Student: One isoleucine stands out at this site, a lone strand residue among helices and loops. It belongs to the target, a TfoX N-terminal domain-containing protein from Hyphomicrobiales.

The target sequence is: MTARKPTSAAPEAETRLYAAAVAATEGCELKGATMPYTSINGNMYSFLDKNGVVAIRLGEAERVELGQIGGEPYVHESGAAMKEYMSLPSSILADGKSAAGWLTRSLAFAATLKPKATARSKKA

The starting nanobody is: QVQLVETGGGLVQAGGSLRLSCVASGGSGSIFLVGWFRQAPGKERDFVAGILMKDGYTYYQDSVKGRFTISRDNAKNTVYLQMNSLKPEDTAVYYCKALVLRKSSPKEGYEVWGRGTLVTVSS

How do they meet?

Tutor: Every structure and outcome here is predicted, and none comes from measurement. Numbering runs sequentially along each chain, not by an antibody scheme. The binder's CDR3 reaches that isoleucine, I40, and the target loop around E26 and G27. CDR1, CDR2 and part of the framework lie along the target helix spanning T104 to T112.

Student: The binder's L99, in CDR3, rests against target I40. Does L99→V hold the target more firmly than the starting design does?

Tutor: No, it is predicted to bind far less firmly, so leucine stays. No reliable binding arrangement emerges. Valine is shorter and branches next to the backbone, so it may fail to reach I40 properly.

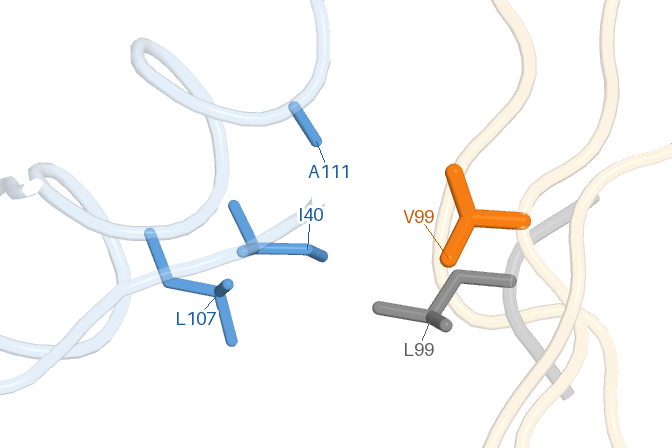
L99→V near target I40, L107 and A111, with the old side chain gray, the new one orange and target residues blue. Each close-up shows one of several predicted models, with close polar atoms joined by dashes; the text follows the consensus of the predictions, so the two can differ.

Student: Binder P106, also in CDR3, shares a backbone hydrogen bond with target G27. Verdict on P106→R?

Tutor: Beneficial in the prediction, and this mutant becomes the working design. Arginine keeps the backbone bond, lies against target E26 and forms a salt bridge with it. Binder L33 also picks up target A111. A positive side chain plausibly suits a loop carrying both E26 and E29.

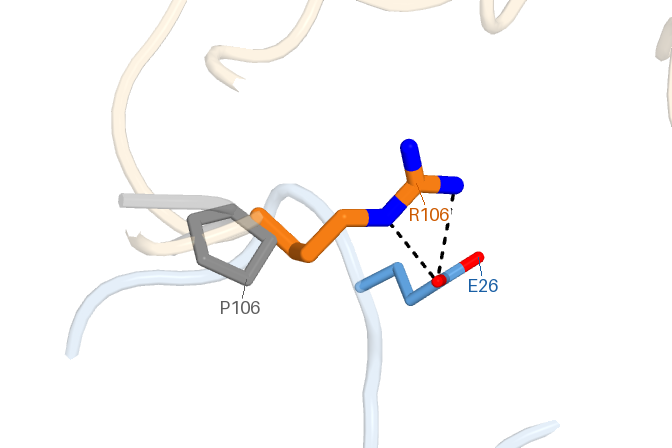
P106→R beside target E26.

Student: In CDR1, F32 contacts target E26 and L107. Were the binder to carry F32→N, how would it fare against the working design?

Tutor: Likely far worse, so it is dropped. The mutant cannot be placed on the target with confidence. Small, polar asparagine is probably a poor partner for L107 and the carbon stretch of E26.

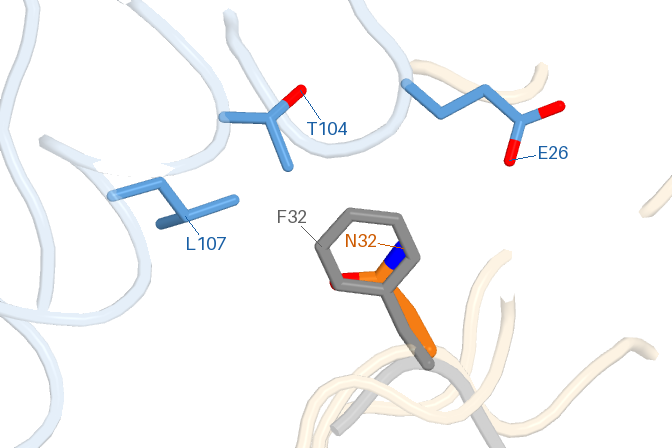
F32→N with target E26, T104 and L107.

Student: Back to binder L99, against target I40. I'm curious whether L99→R tightens binding.

Tutor: No, computed binding is far weaker, and L99 remains. Arginine still reaches I40, and binder Y57 gains packing against target E62, but binder F37 loses target T112. Putting a charge in a hydrophobic spot may cost much more than the contact returns.

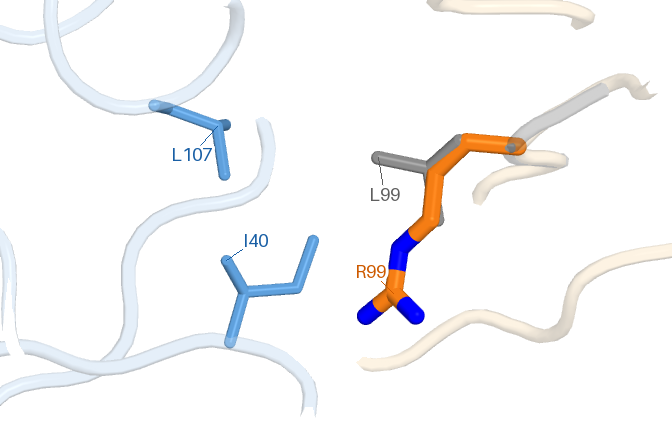
L99→R with target I40 and L107.

Student: The binder's R106 has its salt bridge to target E26 and its backbone bond to G27. What is the verdict on R106→D?

Tutor: Predicted to be severely detrimental, so we keep arginine. The complex becomes uncertain. Aspartate presumably repels the acidic loop, which fits the order at this position: positive arginine, then neutral proline, then negative aspartate.

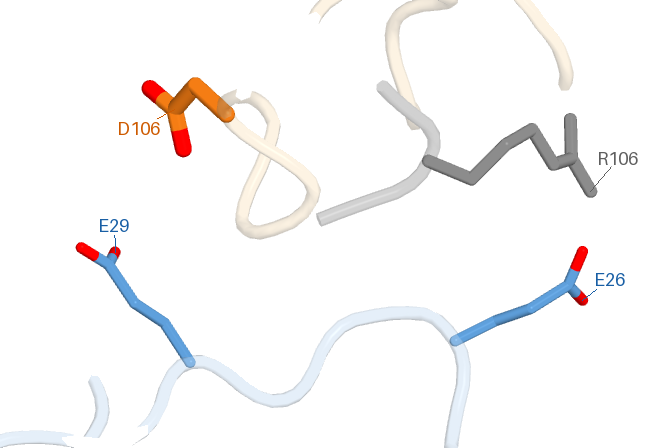
R106→D, with the mutant laid onto the earlier design's pose, near target E26 and E29.

Student: Y59 in CDR2 leans on target A108. How would a binder with Y59→A compare?

Tutor: Likely far worse than the working design, which keeps its tyrosine. There is no dependable fit to inspect. A108 offers only a methyl group, so the binder may need a large side chain to close the gap to the helix.

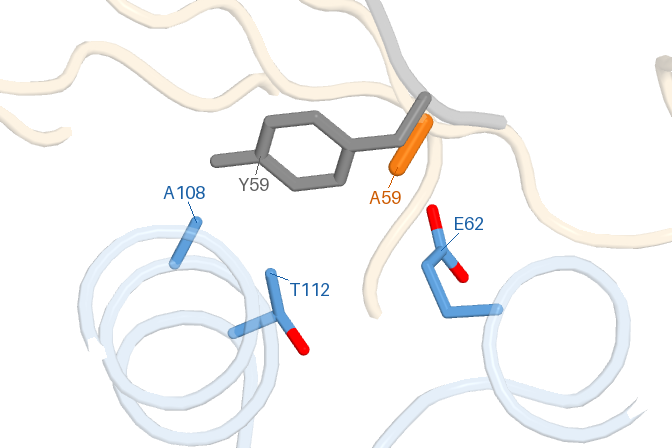
Y59→A with target E62, A108 and T112.

Student: K97 in CDR3 hydrogen-bonds to the backbone of target A111. Is the target held more firmly with K97→E?

Tutor: No, far less firmly by prediction, and lysine is retained. The mutant finds no convincing position. Lysine can donate a hydrogen bond to a backbone carbonyl, whereas charged glutamate cannot and would probably be repelled by that oxygen.

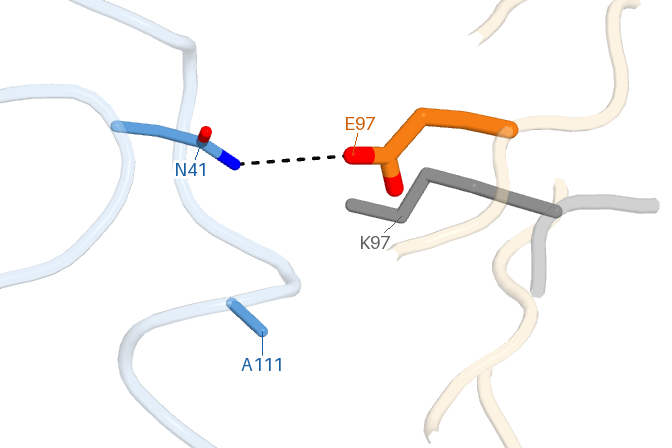
K97→E near target N41 and A111.

Student: Y57 in CDR2 hydrogen-bonds to target E62. Your verdict on Y57→Q?

Tutor: Detrimental as modelled, so Y57 stays. Glutamine only grazes target R105, the bond to E62 is gone, and binder L33 loses target A111. Glutamine can form hydrogen bonds too, but seems to lack the reach and broad face of tyrosine.

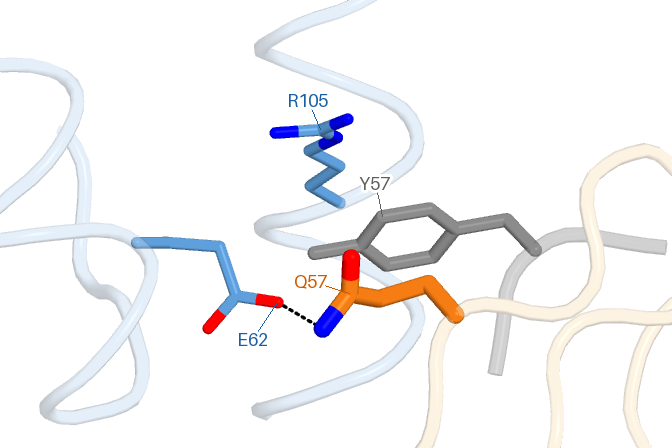
Y57→Q with target E62 and R105.

Student: The binder's E111, in CDR3, hydrogen-bonds to target N41. Suppose it carried E111→W?

Tutor: It would likely fare far worse, so the working design is unchanged. No trustworthy complex results. Tryptophan removes a hydrogen-bond acceptor suited to the amide of N41, and its bulk may also crowd the area.

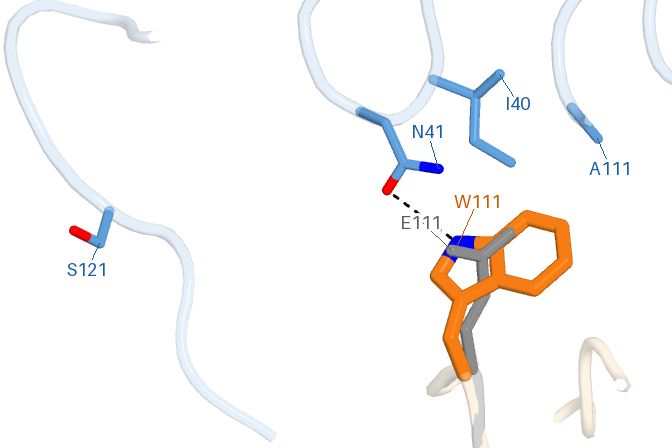
E111→W with target I40, N41, A111 and S121.

Student: L99→I swaps the binder leucine touching target I40 for its isomer. Does that give a firmer hold?

Tutor: No, the expected hold is far weaker, with no clear placement, and leucine stays again. Isoleucine, like valine, branches next to the backbone. Taken with arginine, this suggests the position needs leucine's shape as well as its hydrophobicity.

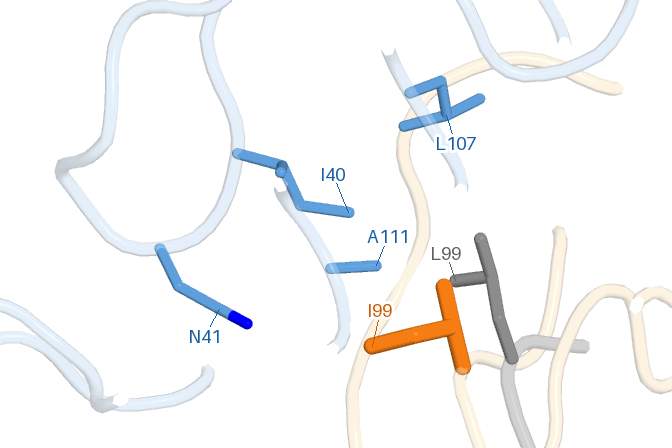
L99→I among target I40, N41, L107 and A111.

Student: Binder F32 sits against target E26 and L107. Verdict on F32→L?

Tutor: Strongly beneficial in the prediction, so L32 joins R106 in the working design. Leucine only brushes target E26, G27 and L107. Binder Y57 gains packing against target E62, while binder L33 loses target A111, L101 loses target G27, and K107 loses its hydrogen bond to the backbone of target T25. These contacts don't explain the gain. Perhaps leucine keeps the hydrophobicity that asparagine lacks while fitting more easily than a ring.

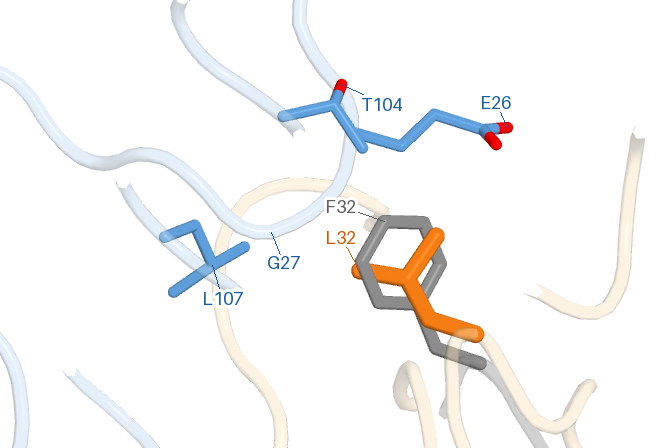
F32→L with target E26, G27, T104 and L107.

Student: G109 in CDR3 makes no lasting contact with the target. How would the binder fare with G109→T?

Tutor: Likely better, and the mutation is carried forward. Threonine settles against target G27, while binder L32 now packs against target E26 and binder K107 against target E29. Replacing flexible glycine may steady CDR3 as well as add surface facing the loop.

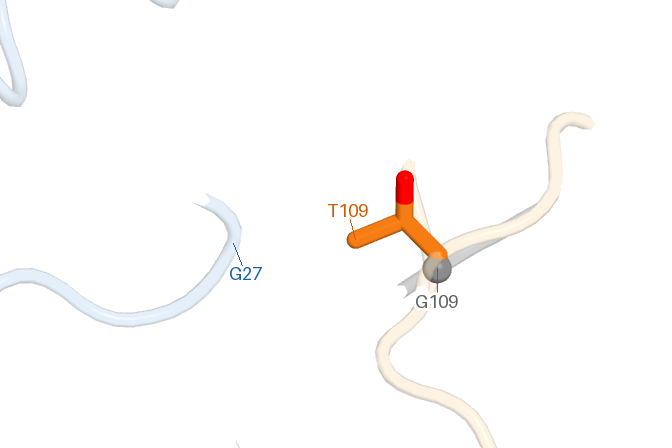
G109→T beside target G27.

Student: With T109 in place, binder L32 rests on target E26. Does the reversal L32→F strengthen binding?

Tutor: No, predicted binding is weaker, so L32 is kept. The ring contacts target E26, T104 and L107. Binder K107 leaves target E29, packs against A23 and hydrogen-bonds to the backbones of V22 and A23, while binder L99 loses target L107. The ring may shift its neighbours unfavorably. Although it touches more of the target, it trails leucine with or without T109.

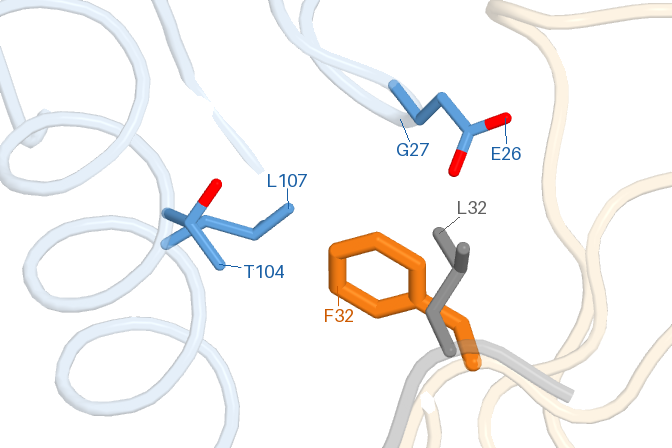
L32→F with target E26, G27, T104 and L107.

Student: L33 in CDR1 lies against target A108. And the verdict on L33→M?

Tutor: About neutral as computed, so the working design keeps leucine. Methionine touches target L107 as well as A108. One flexible hydrophobic side chain of similar size can apparently stand in for another here.

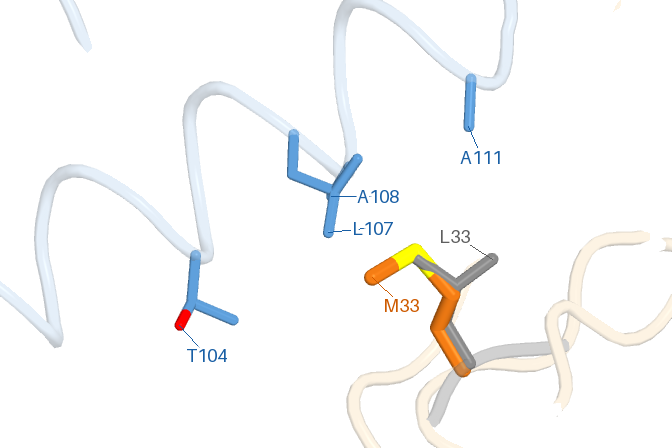
L33→M with target T104, L107, A108 and A111.

Student: Were that same binder leucine on target A108 changed by L33→W, how would the mutant do?

Tutor: Likely far worse, and it is set aside. Tryptophan spreads over target A108, A111 and T112, and binder L52 also gains A108, so the contacts alone don't account for the drop. Since methionine is tolerated, the large rigid ring may be hard to accommodate against the helix.

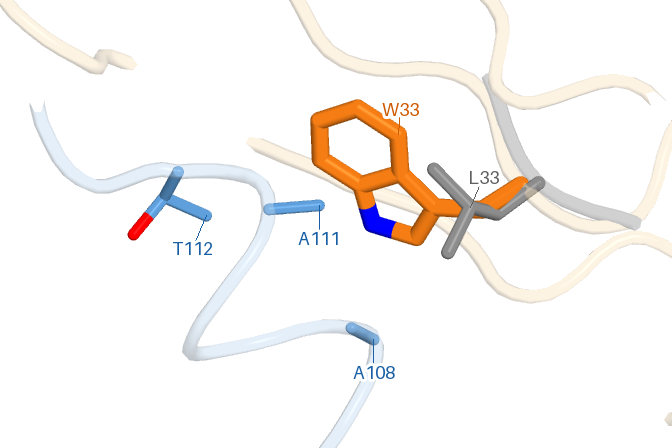
L33→W with target A108, A111 and T112.

Student: Which design comes out best overall?

Tutor: The one with P106→R + F32→L + G109→T. It is predicted to bind far better than the start, with a confidently modelled interface.

Its sequence is: QVQLVETGGGLVQAGGSLRLSCVASGGSGSILLVGWFRQAPGKERDFVAGILMKDGYTYYQDSVKGRFTISRDNAKNTVYLQMNSLKPEDTAVYYCKALVLRKSSRKETYEVWGRGTLVTVSS

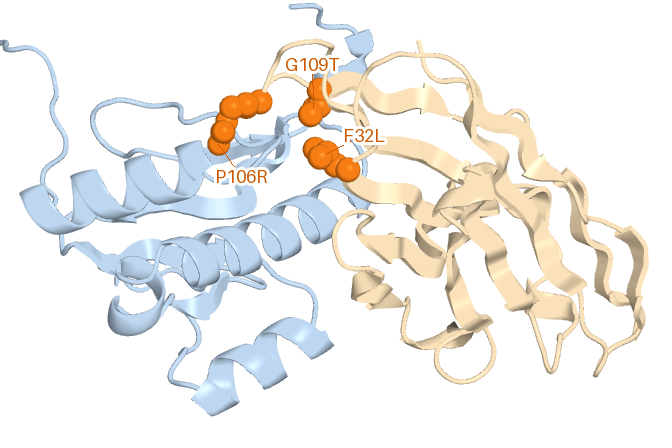
The whole final complex, with the target pale blue, the binder pale orange and the side chains that differ from the start as orange spheres.

Student: So what does this target want from a binder?

Tutor: At the target's acidic loop, E26 to E29, the predictions favor arginine at binder position 106, threonine over glycine at 109, and leucine at 32. In the final design R106 keeps its backbone bond to G27 but not the salt bridge, so its value may not rest on that pairing alone.

Against target I40 and L107, they favor leucine at binder 99. Over target A108, they favor a medium hydrophobic side chain at 33, leucine or methionine, and tyrosine at 59. The polar links to preserve are binder Y57 to target E62, binder K97 to the backbone of target A111, and binder E111 to target N41. Framework F37 and F47 also cover target T112, and E44 pairs with target K114, though no mutant tests them.

On the binder, the predictions argue against negative charge at 97 or 106, arginine or branching next to the backbone at 99, asparagine at 32, smaller replacements for the tyrosines at 57 and 59, and tryptophan at 33 or 111. They favor side chains of suitable shape and charge, even when a bigger one touches more of the target.